The binder covers the N-terminal stretch of a disease resistance protein from Morus notabilis. This surface offers a short strand with an exposed backbone edge, flanking loops, and a patch of leucine, isoleucine, proline and phenylalanine side chains.

Target sequence: MPCLHSLKITKCHNLEKLPDFLQMTPLQNLSIKKSKILQRNVRKGTGKEWYKIFHVPNIQINKKYVQKNGVWIQKDESDDGETSSSE

Starting binder, a 79-residue minibinder: MLTKKEQKAFDAADFVHRNMFRANGYTVLLLSVEAFEGKREIIFIIEYQVAPNIIKEVISTVKFRSDGTIDSISFEEVN

Here is the predicted structure of the unmutated complex.
Amino acid sequence: MPCLHSLKITKCHNLEKLPDFLQMTPLQNLSIKKSKILQRNVRKGTGKEWYKIFHVPNIQINKKYVQKNGVWIQKDESDDGETSSSE
Amino acid sequence: MLTKKEQKAFDAADFVHRNMFRANGYTVLLLSVEAFEGKREIIFIIEYQVAPNIIKEVISTVKFRSDGTIDSISFEEVN
């Protein structure tokens, strides 16, 4: 199993899932850009792929950290989200 | 030609590449090495089949450490 430190995925519009081996990989940095389906599926709380990456200390989506140094960052608000008309 | 460390890195990269697309049910049709730089970097061209008549191309850049382990991998789909 590769000892992968960093993984970056850009413009991969057809990717919906991440490989299962990531759960057991000591990945330190994950960056996903311009990959809407995958971005949705890796969201904490709602994304079905989150369980594969929650151990990754640094996660960026479209250049913004959603997890930094192991600490999840509420990217848009935890709740300004209720006003952002998500509804 | 390839050192044992380089062969190990190549095999590990191949594993990651094929599993990335296999996780999505996609078939990898072509995996080729396009460029090798003296900076421990290998550039791969990957073609994968999304559907019977839809094939996509991805450029993958793999950087590896001096001990031959993989440090980073990036994927960027070519339009």
């Amino acid at each position: 199993m590769p000892c992968l430190h960093s993984l970056k995925i850009t413009k991969c519009h057809n990717l919906e899932k991440l490989p299962d081996f990531l759960q057991m990989t000591p990945l330190q940095n994950l960056s996903i850009k311009k990959s809407k389906i995958l971005q949705r599926n890796v969201r904490k709380g709602t994304g079905k792929e989150w369980y594969k990456i929650f151990h990754v200390p640094n996660i960026q989506i479209n250049k913004k950290y959603v997890q930094k140094n192991g600490v999840w960052i509420q990217k848009d608000e935890s709740d300004d989200g209720e006003t952002s008309s998500s509804e | 030609m390839l050192t044992k460390k380089e062969q190990k890195a190549f095999d590990a990269a191949d594993f990651v590449h094929r599993n990335m697309f296999r996780a999505n049910g996609y078939t990898v049709l072509l995996l080729s090495v396009e460029a090798f730089e003296g900076k421990r970097e290998i550039i791969f061209i990957i073609e994968y089949q999304v559907a019977p008549n839809i094939i996509k191309e991805v450029i993958s850049t793999v950087k590896f450490r001096s001990d031959g382990t993989i440090d980073s991998i990036s994927f960027e789909e070519v339009n």

The binder's fourth strand, from Asp71 to Glu77, pairs with the target's backbone between His5 and Thr10. Its first helix lays Phe15, Val16, Asn19 and Met20 across the target's Pro2, Ile9, Leu15, Pro19 and Phe21, while binder Asn24 and Tyr26 hydrogen-bond to the target loop from Asn14 to Lys17. All structures here are predictions, and every effect on binding is a computational judgement of the predicted interface, not a measurement. Each variant carries substitutions in the binder and is compared with the parent sequence, the best design up to that point.

With I70F+E76I, the modelled interaction is essentially unchanged. Binder Phe70 rests on the target's Pro2 and Leu4, where isoleucine only grazed the surface, but Ile76 gives up the glutamate's salt bridge to target Lys11. A hydrophobic gain may offset a polar loss, or neither may matter much. The starting design remains the parent sequence.

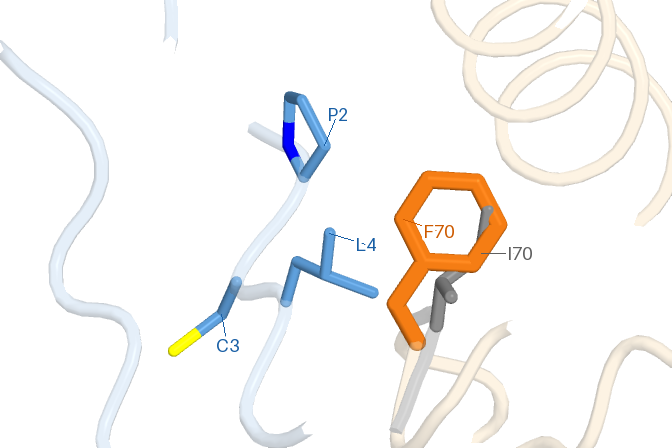
I70F beside target Pro2, Cys3 and Leu4, with the old side chain gray, the new one orange and target residues blue. Only one of the repeated predictions is pictured each time, with dashes for its possible hydrogen bonds; the description keeps to bonds found in a majority of the models.

N19K+F75N+E77D makes the modelled interaction much weaker. Binder Lys19 still meets target Phe21, and Asp77 keeps the glutamate's contacts. Asn75 preserves the backbone pairing but no longer reaches target Leu7. A polar amide in hydrophobic surroundings is a plausible cost, though the other substitutions may contribute.

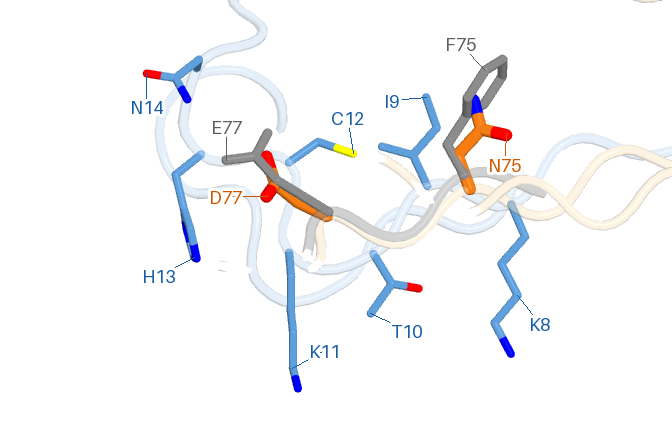
F75N and E77D along the target from Lys8 to Asn14.

F15K+M20F leaves the modelled interaction about where it was. Binder Lys15 lets go of target Pro2 and Phe21, while Phe20 keeps the methionine's contacts with target Ile9 and Pro19 and trades Leu15 for Leu18. Either the ring at 15 is dispensable or the new ring at 20 compensates. Neither substitution is kept.

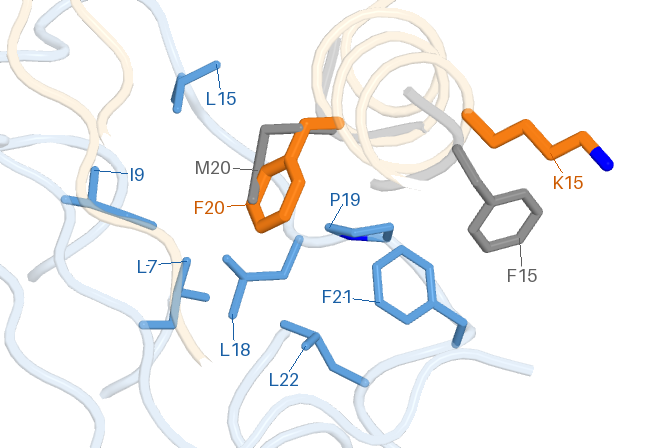
M20F and F15K with target residues including Ile9, Leu18, Pro19 and Phe21.

On its own, F75E weakens the modelled interaction. The backbone hydrogen bonds to target Lys8 and Thr10 survive, but the side chain's packing against target Leu7 goes. This points to side-chain chemistry: a carboxylate is probably costly to shield from water beside the target's Leu7 and Ile9.

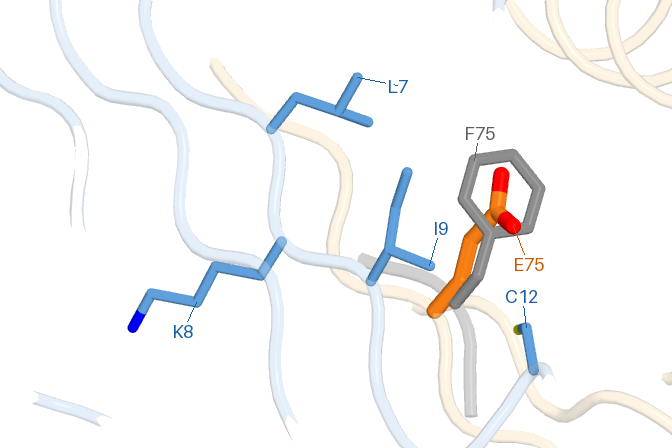
F75E near target Leu7, Lys8, Ile9 and Cys12.

The modelled interaction becomes much weaker with F15L+M20N+D71T. Binder Leu15 finds no lasting contact, and Asn20 retains only target Pro19, losing Ile9 and Leu15. Thr71 pairs just as aspartate did. Unlike F15K+M20F, this variant leaves no large hydrophobic residue at 20, which suggests that the helix needs one there.

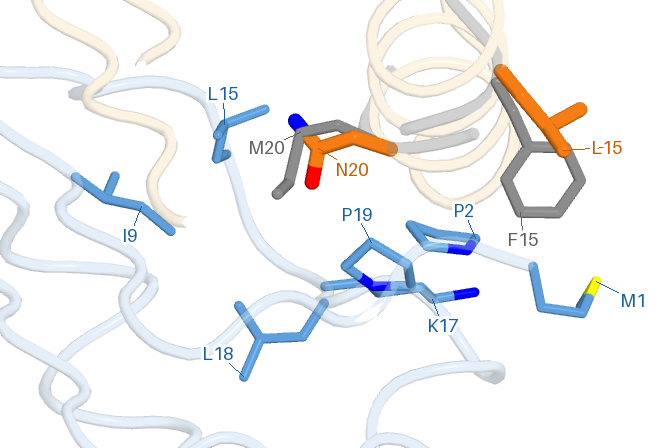
M20N and F15L with target residues including Pro2, Ile9, Leu15 and Pro19.

Y26W+F75L gives a weaker modelled interaction. Binder Leu75 packs against target Leu7 and Ile9 with its backbone pairing intact. Trp26, however, loses the tyrosine's hydrogen bond to the backbone of target Asn14 and settles on Leu15 and Pro19. Binder Phe15 and Val16 also come off target Phe21, so the bulkier indole may be displacing the helix.

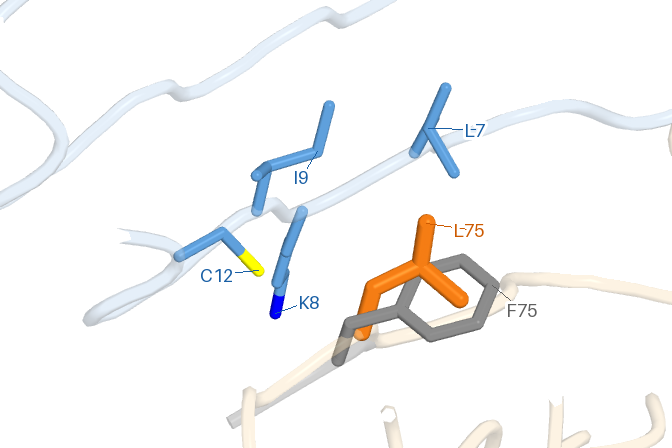
F75L among target Leu7, Lys8, Ile9 and Cys12.

Under Y48P+K56E+R65K, the modelled interaction weakens sharply. Binder Lys65 lacks the arginine's hydrogen bond to the backbone of target Cys3. Glu56 only brushes target Asn14, as lysine did, while Pro48 and the binder's Val50 lose touch with it. Proline has no backbone NH to offer a sheet, so distortion of the binder's second strand is one possible cause.

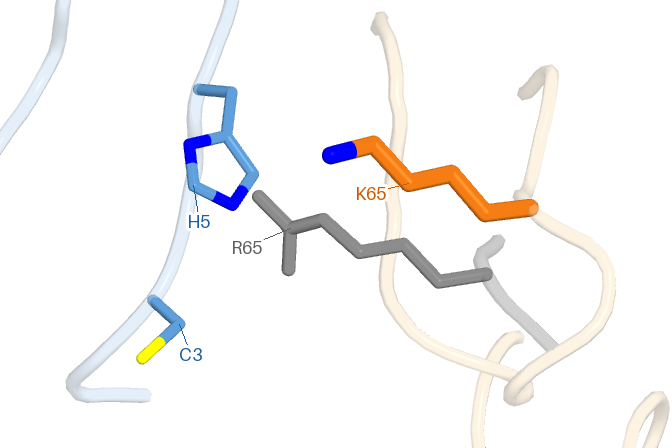
R65K next to target Cys3 and His5.

K56R strengthens the modelled interaction and enters the parent sequence. Both the old and new side chains make only glancing contact with target Asn14, so the contacts do not explain the gain. Arginine does keep the positive charge while offering more hydrogen-bond donors.

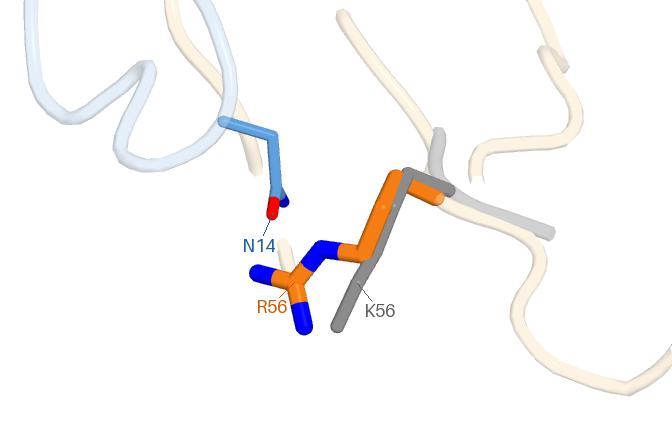
K56R beside target Asn14.

With D71T+E77Q, the modelled interaction gets stronger, and both substitutions are carried forward. Binder Thr71 keeps the backbone bonds to target His5 and Ser6, and Gln77 keeps the contacts with target Thr10, Lys11 and Cys12. Binder Arg56 now hydrogen-bonds to target Asn14, while Arg65 releases target Cys3, so that older bond appears dispensable. The pair removes negative charge and adds strand-favoring threonine, but their shares cannot be separated.

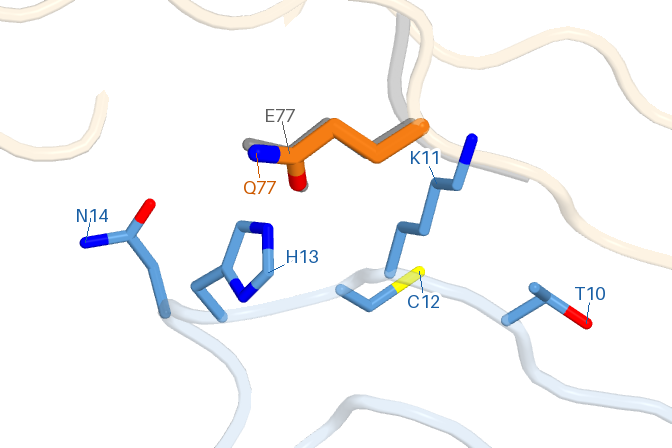
E77Q alongside the target from Thr10 to Asn14.

N24Q+R56S+E76R weakens the modelled interaction considerably. Binder Gln24 reproduces the asparagine's contacts, and Ser56 still hydrogen-bonds to target Asn14. Arg76 loses the salt bridge and puts a positive charge near target Lys11, while binder Met20 and Tyr26 slip off target Leu15. Since isoleucine was tolerated at 76, repulsion is a likelier contributor than the missing bridge alone.

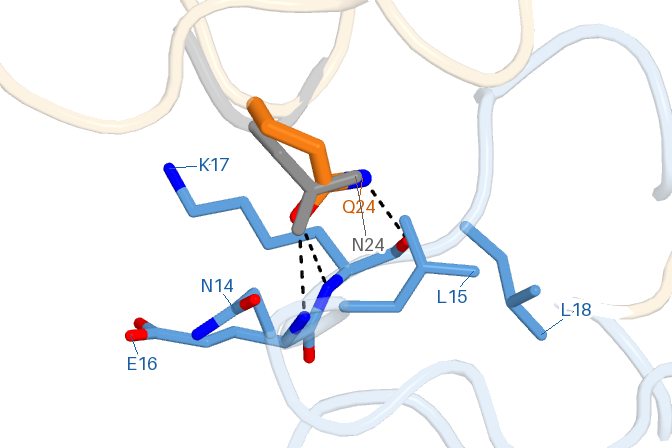
N24Q against the target loop from Asn14 to Leu18.

N24K alone yields a weaker modelled interaction. The binder's asparagine lay against target Leu15 and Lys17 and hydrogen-bonded to the backbone of Glu16 and Lys17; lysine holds none of this. Binder Tyr26 also loses its bond to target Asn14. A neutral amide, able both to donate and to accept hydrogen bonds, seems to help register the helix against this loop.

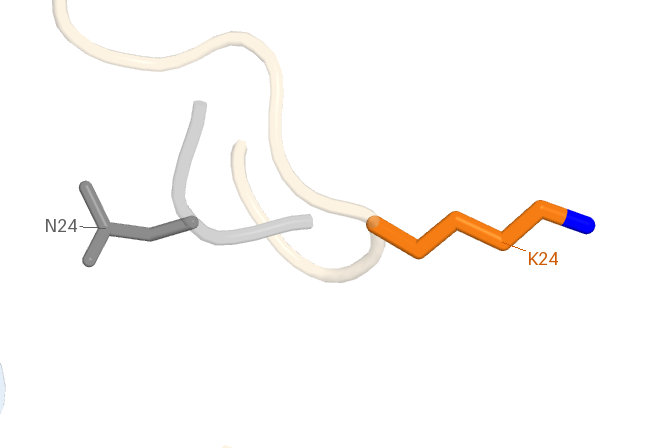
N24K, with the old binder laid onto the new pose and no target residue close enough to draw.

The modelled interaction is far weaker for V50K+V58H+T71S. Binder Lys50 abandons the valine's packing on target Asn14, and Arg56 loses its hydrogen bond to the same residue. His58 stays marginal at target Cys12, and Ser71 keeps the backbone pairing. Each substitution removes a β-branched residue, so the binder's own sheet may suffer too.

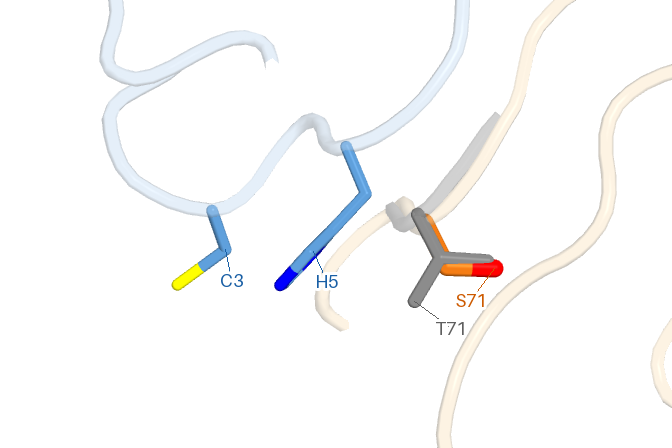
T71S near target Cys3 and His5.

F15P+Y26H+Y48R weakens the modelled interaction. Binder Pro15 loses target Pro2 and Phe21 and may kink the helix. His26 still touches target Asn14 but lacks the tyrosine's hydrogen bond and its contact with target Leu15, perhaps because it is shorter. Arg48 remains peripheral, and binder Arg56 no longer bonds to target Asn14.

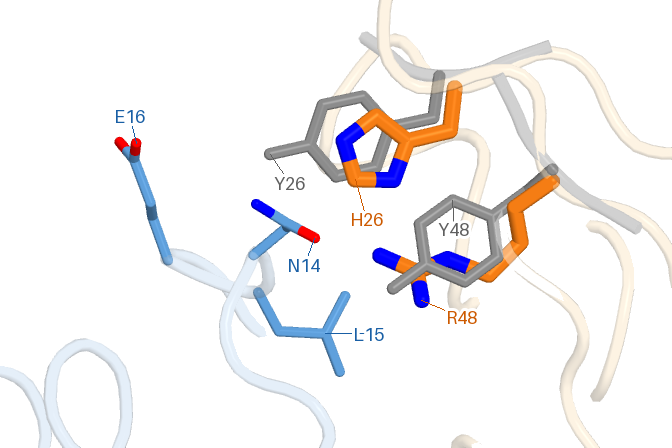
Y26H and Y48R with target Asn14, Leu15 and Glu16.

A much weaker modelled interaction follows from Y26I+I73Y+E76R. Binder Ile26 has no hydroxyl for the backbone of target Asn14, and Arg76 again forfeits the bridge to target Lys11. Tyr73 keeps target Leu7 but loses Leu4, and nearby Thr71 loses its backbone bond to target His5. The larger ring may be prying open that end of the paired strands.

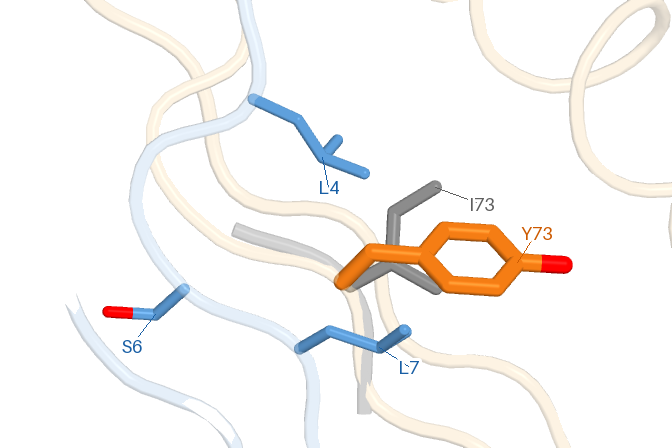
I73Y beside target Leu4, Ser6 and Leu7.

N24Y+Q77K also makes the modelled interaction weaker. Binder Tyr24 bonds to the backbone of target Asn14 instead of Glu16 and Lys17, while Tyr26 loses its hold on Asn14, as though the tyrosines compete. Lys77 keeps the backbone bond to target Thr10 but loses Cys12 and sets its charge beside target Lys11.

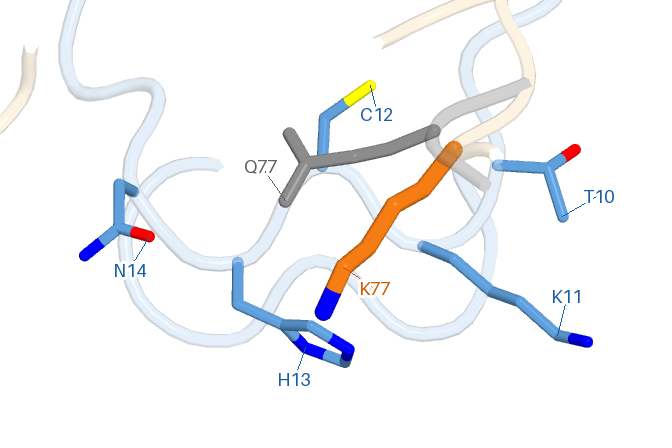
Q77K along the target from Thr10 to Asn14.

M1G+K63N+F75L makes the modelled interaction stronger, and all three substitutions join the parent sequence. Binder positions 1 and 63 have no lasting target contact before or after. Leu75 keeps the backbone pairing but gives up packing on target Leu7 and Ile9, which binder Met20 now takes up, while Tyr48 settles on target Asn14. A smaller hydrophobic residue may make room for the methionine, though the gain cannot be assigned to it alone. The result also casts suspicion on the tryptophan in Y26W+F75L.

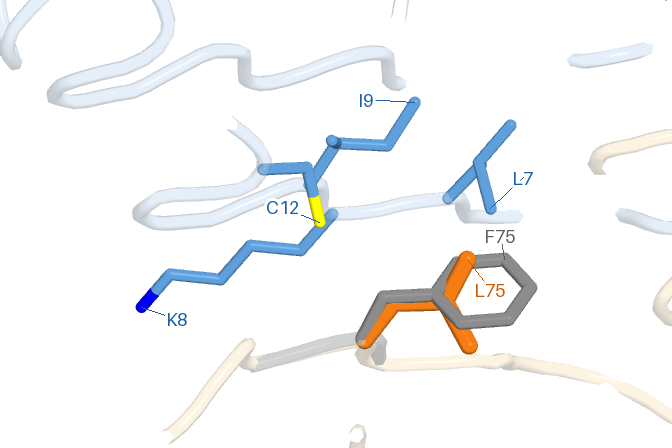
F75L with target Leu7, Lys8, Ile9 and Cys12.

With Y26I+Y48D+L75Q, the modelled interaction gets weaker. Binder Ile26 and Asp48 both leave target Asn14, and the binder's Asn24 loses its contacts with target Leu15 and Glu16. Gln75 maintains the backbone pairing, but binder Met20 comes off target Leu7. Losing both tyrosines and adding a polar group to the hydrophobic patch could each contribute.

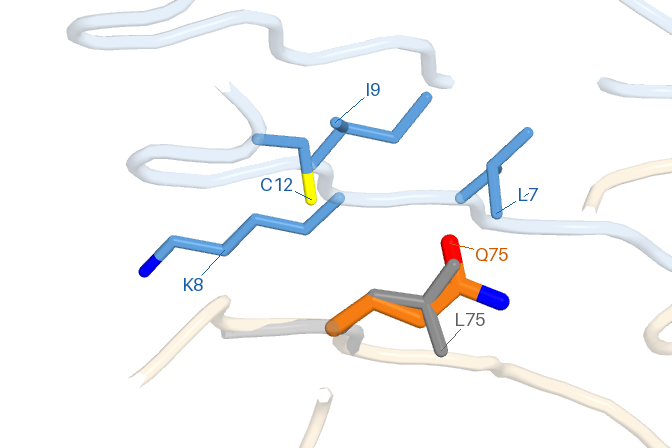
L75Q near target Leu7, Lys8, Ile9 and Cys12.

N19H+V50T has little effect on the modelled interaction and is not kept. Binder His19 lies on target Phe21 as asparagine did, and Thr50, close to valine in shape, still packs on target Asn14. A new hydrogen bond from binder Gln77 to that asparagine brings no evident benefit.

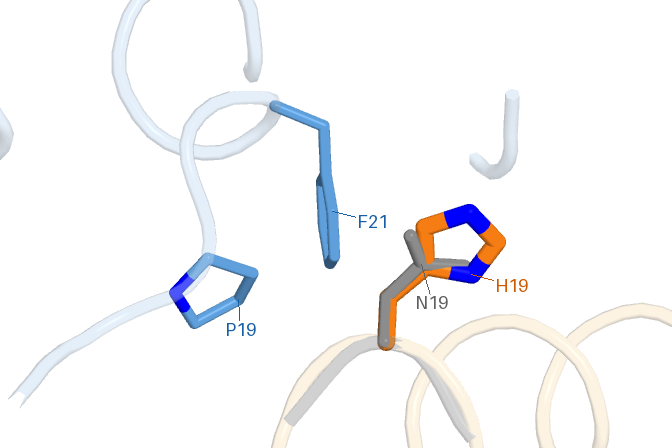
N19H beside target Pro19 and Phe21.

For T71Q, the modelled interaction holds steady, and threonine stays. Binder Gln71 adds packing against target His5 while keeping the backbone bonds to His5 and Ser6. This position appears to work mainly through its main chain.

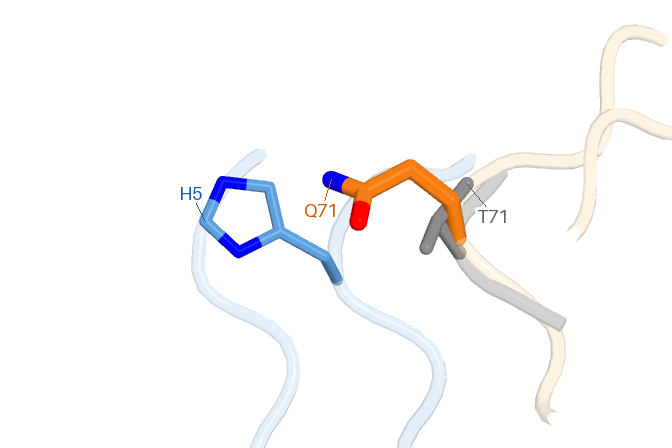
T71Q next to target His5.

The best design is the parent sequence established by M1G+K63N+F75L, which also carries K56R and D71T+E77Q. Its modelled interaction is much stronger than that of the starting design, and its interface is predicted with confidence.

Final sequence: GLTKKEQKAFDAADFVHRNMFRANGYTVLLLSVEAFEGKREIIFIIEYQVAPNIIREVISTVNFRSDGTITSISLEQVN

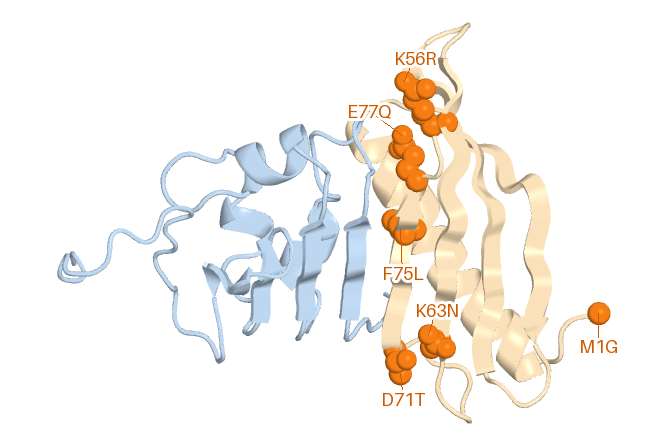
The whole final complex, with the target pale blue, the binder pale orange and side chains that differ from the start as orange spheres.

The predictions favor a binder that extends the target's sheet, with positions 71, 73, 75 and 77 pairing to the backbone from His5 to Thr10. Pairing alone is not enough, since it persists in many weaker variants. The preferred strand has threonine or glutamine at 71, isoleucine at 73 against target Leu4 and Leu7, leucine or phenylalanine at 75, and neutral glutamine at 77. Glutamate at 76 complements target Lys11, although its salt bridge may not be essential.

On the binder's helix, they favor a large hydrophobic residue at 20 over target Ile9 and Pro19, with Val16 and the possibly replaceable Phe15 covering target Pro2 and Phe21. The target loop from Asn14 to Lys17 is best served by the hydrogen bonds of binder Asn24 and Tyr26, with Tyr48, valine or threonine at 50, and Arg56 gathered around target Asn14.

The clearest predicted liabilities, each tested alone, are glutamate at 75 and lysine at 24. Combined variants also argue against small polar residues at 20, neutral polar ones at 75, replacing Tyr26, a bulky ring at 73, positive charge at 76 or 77, and proline within the binder's helix or strands.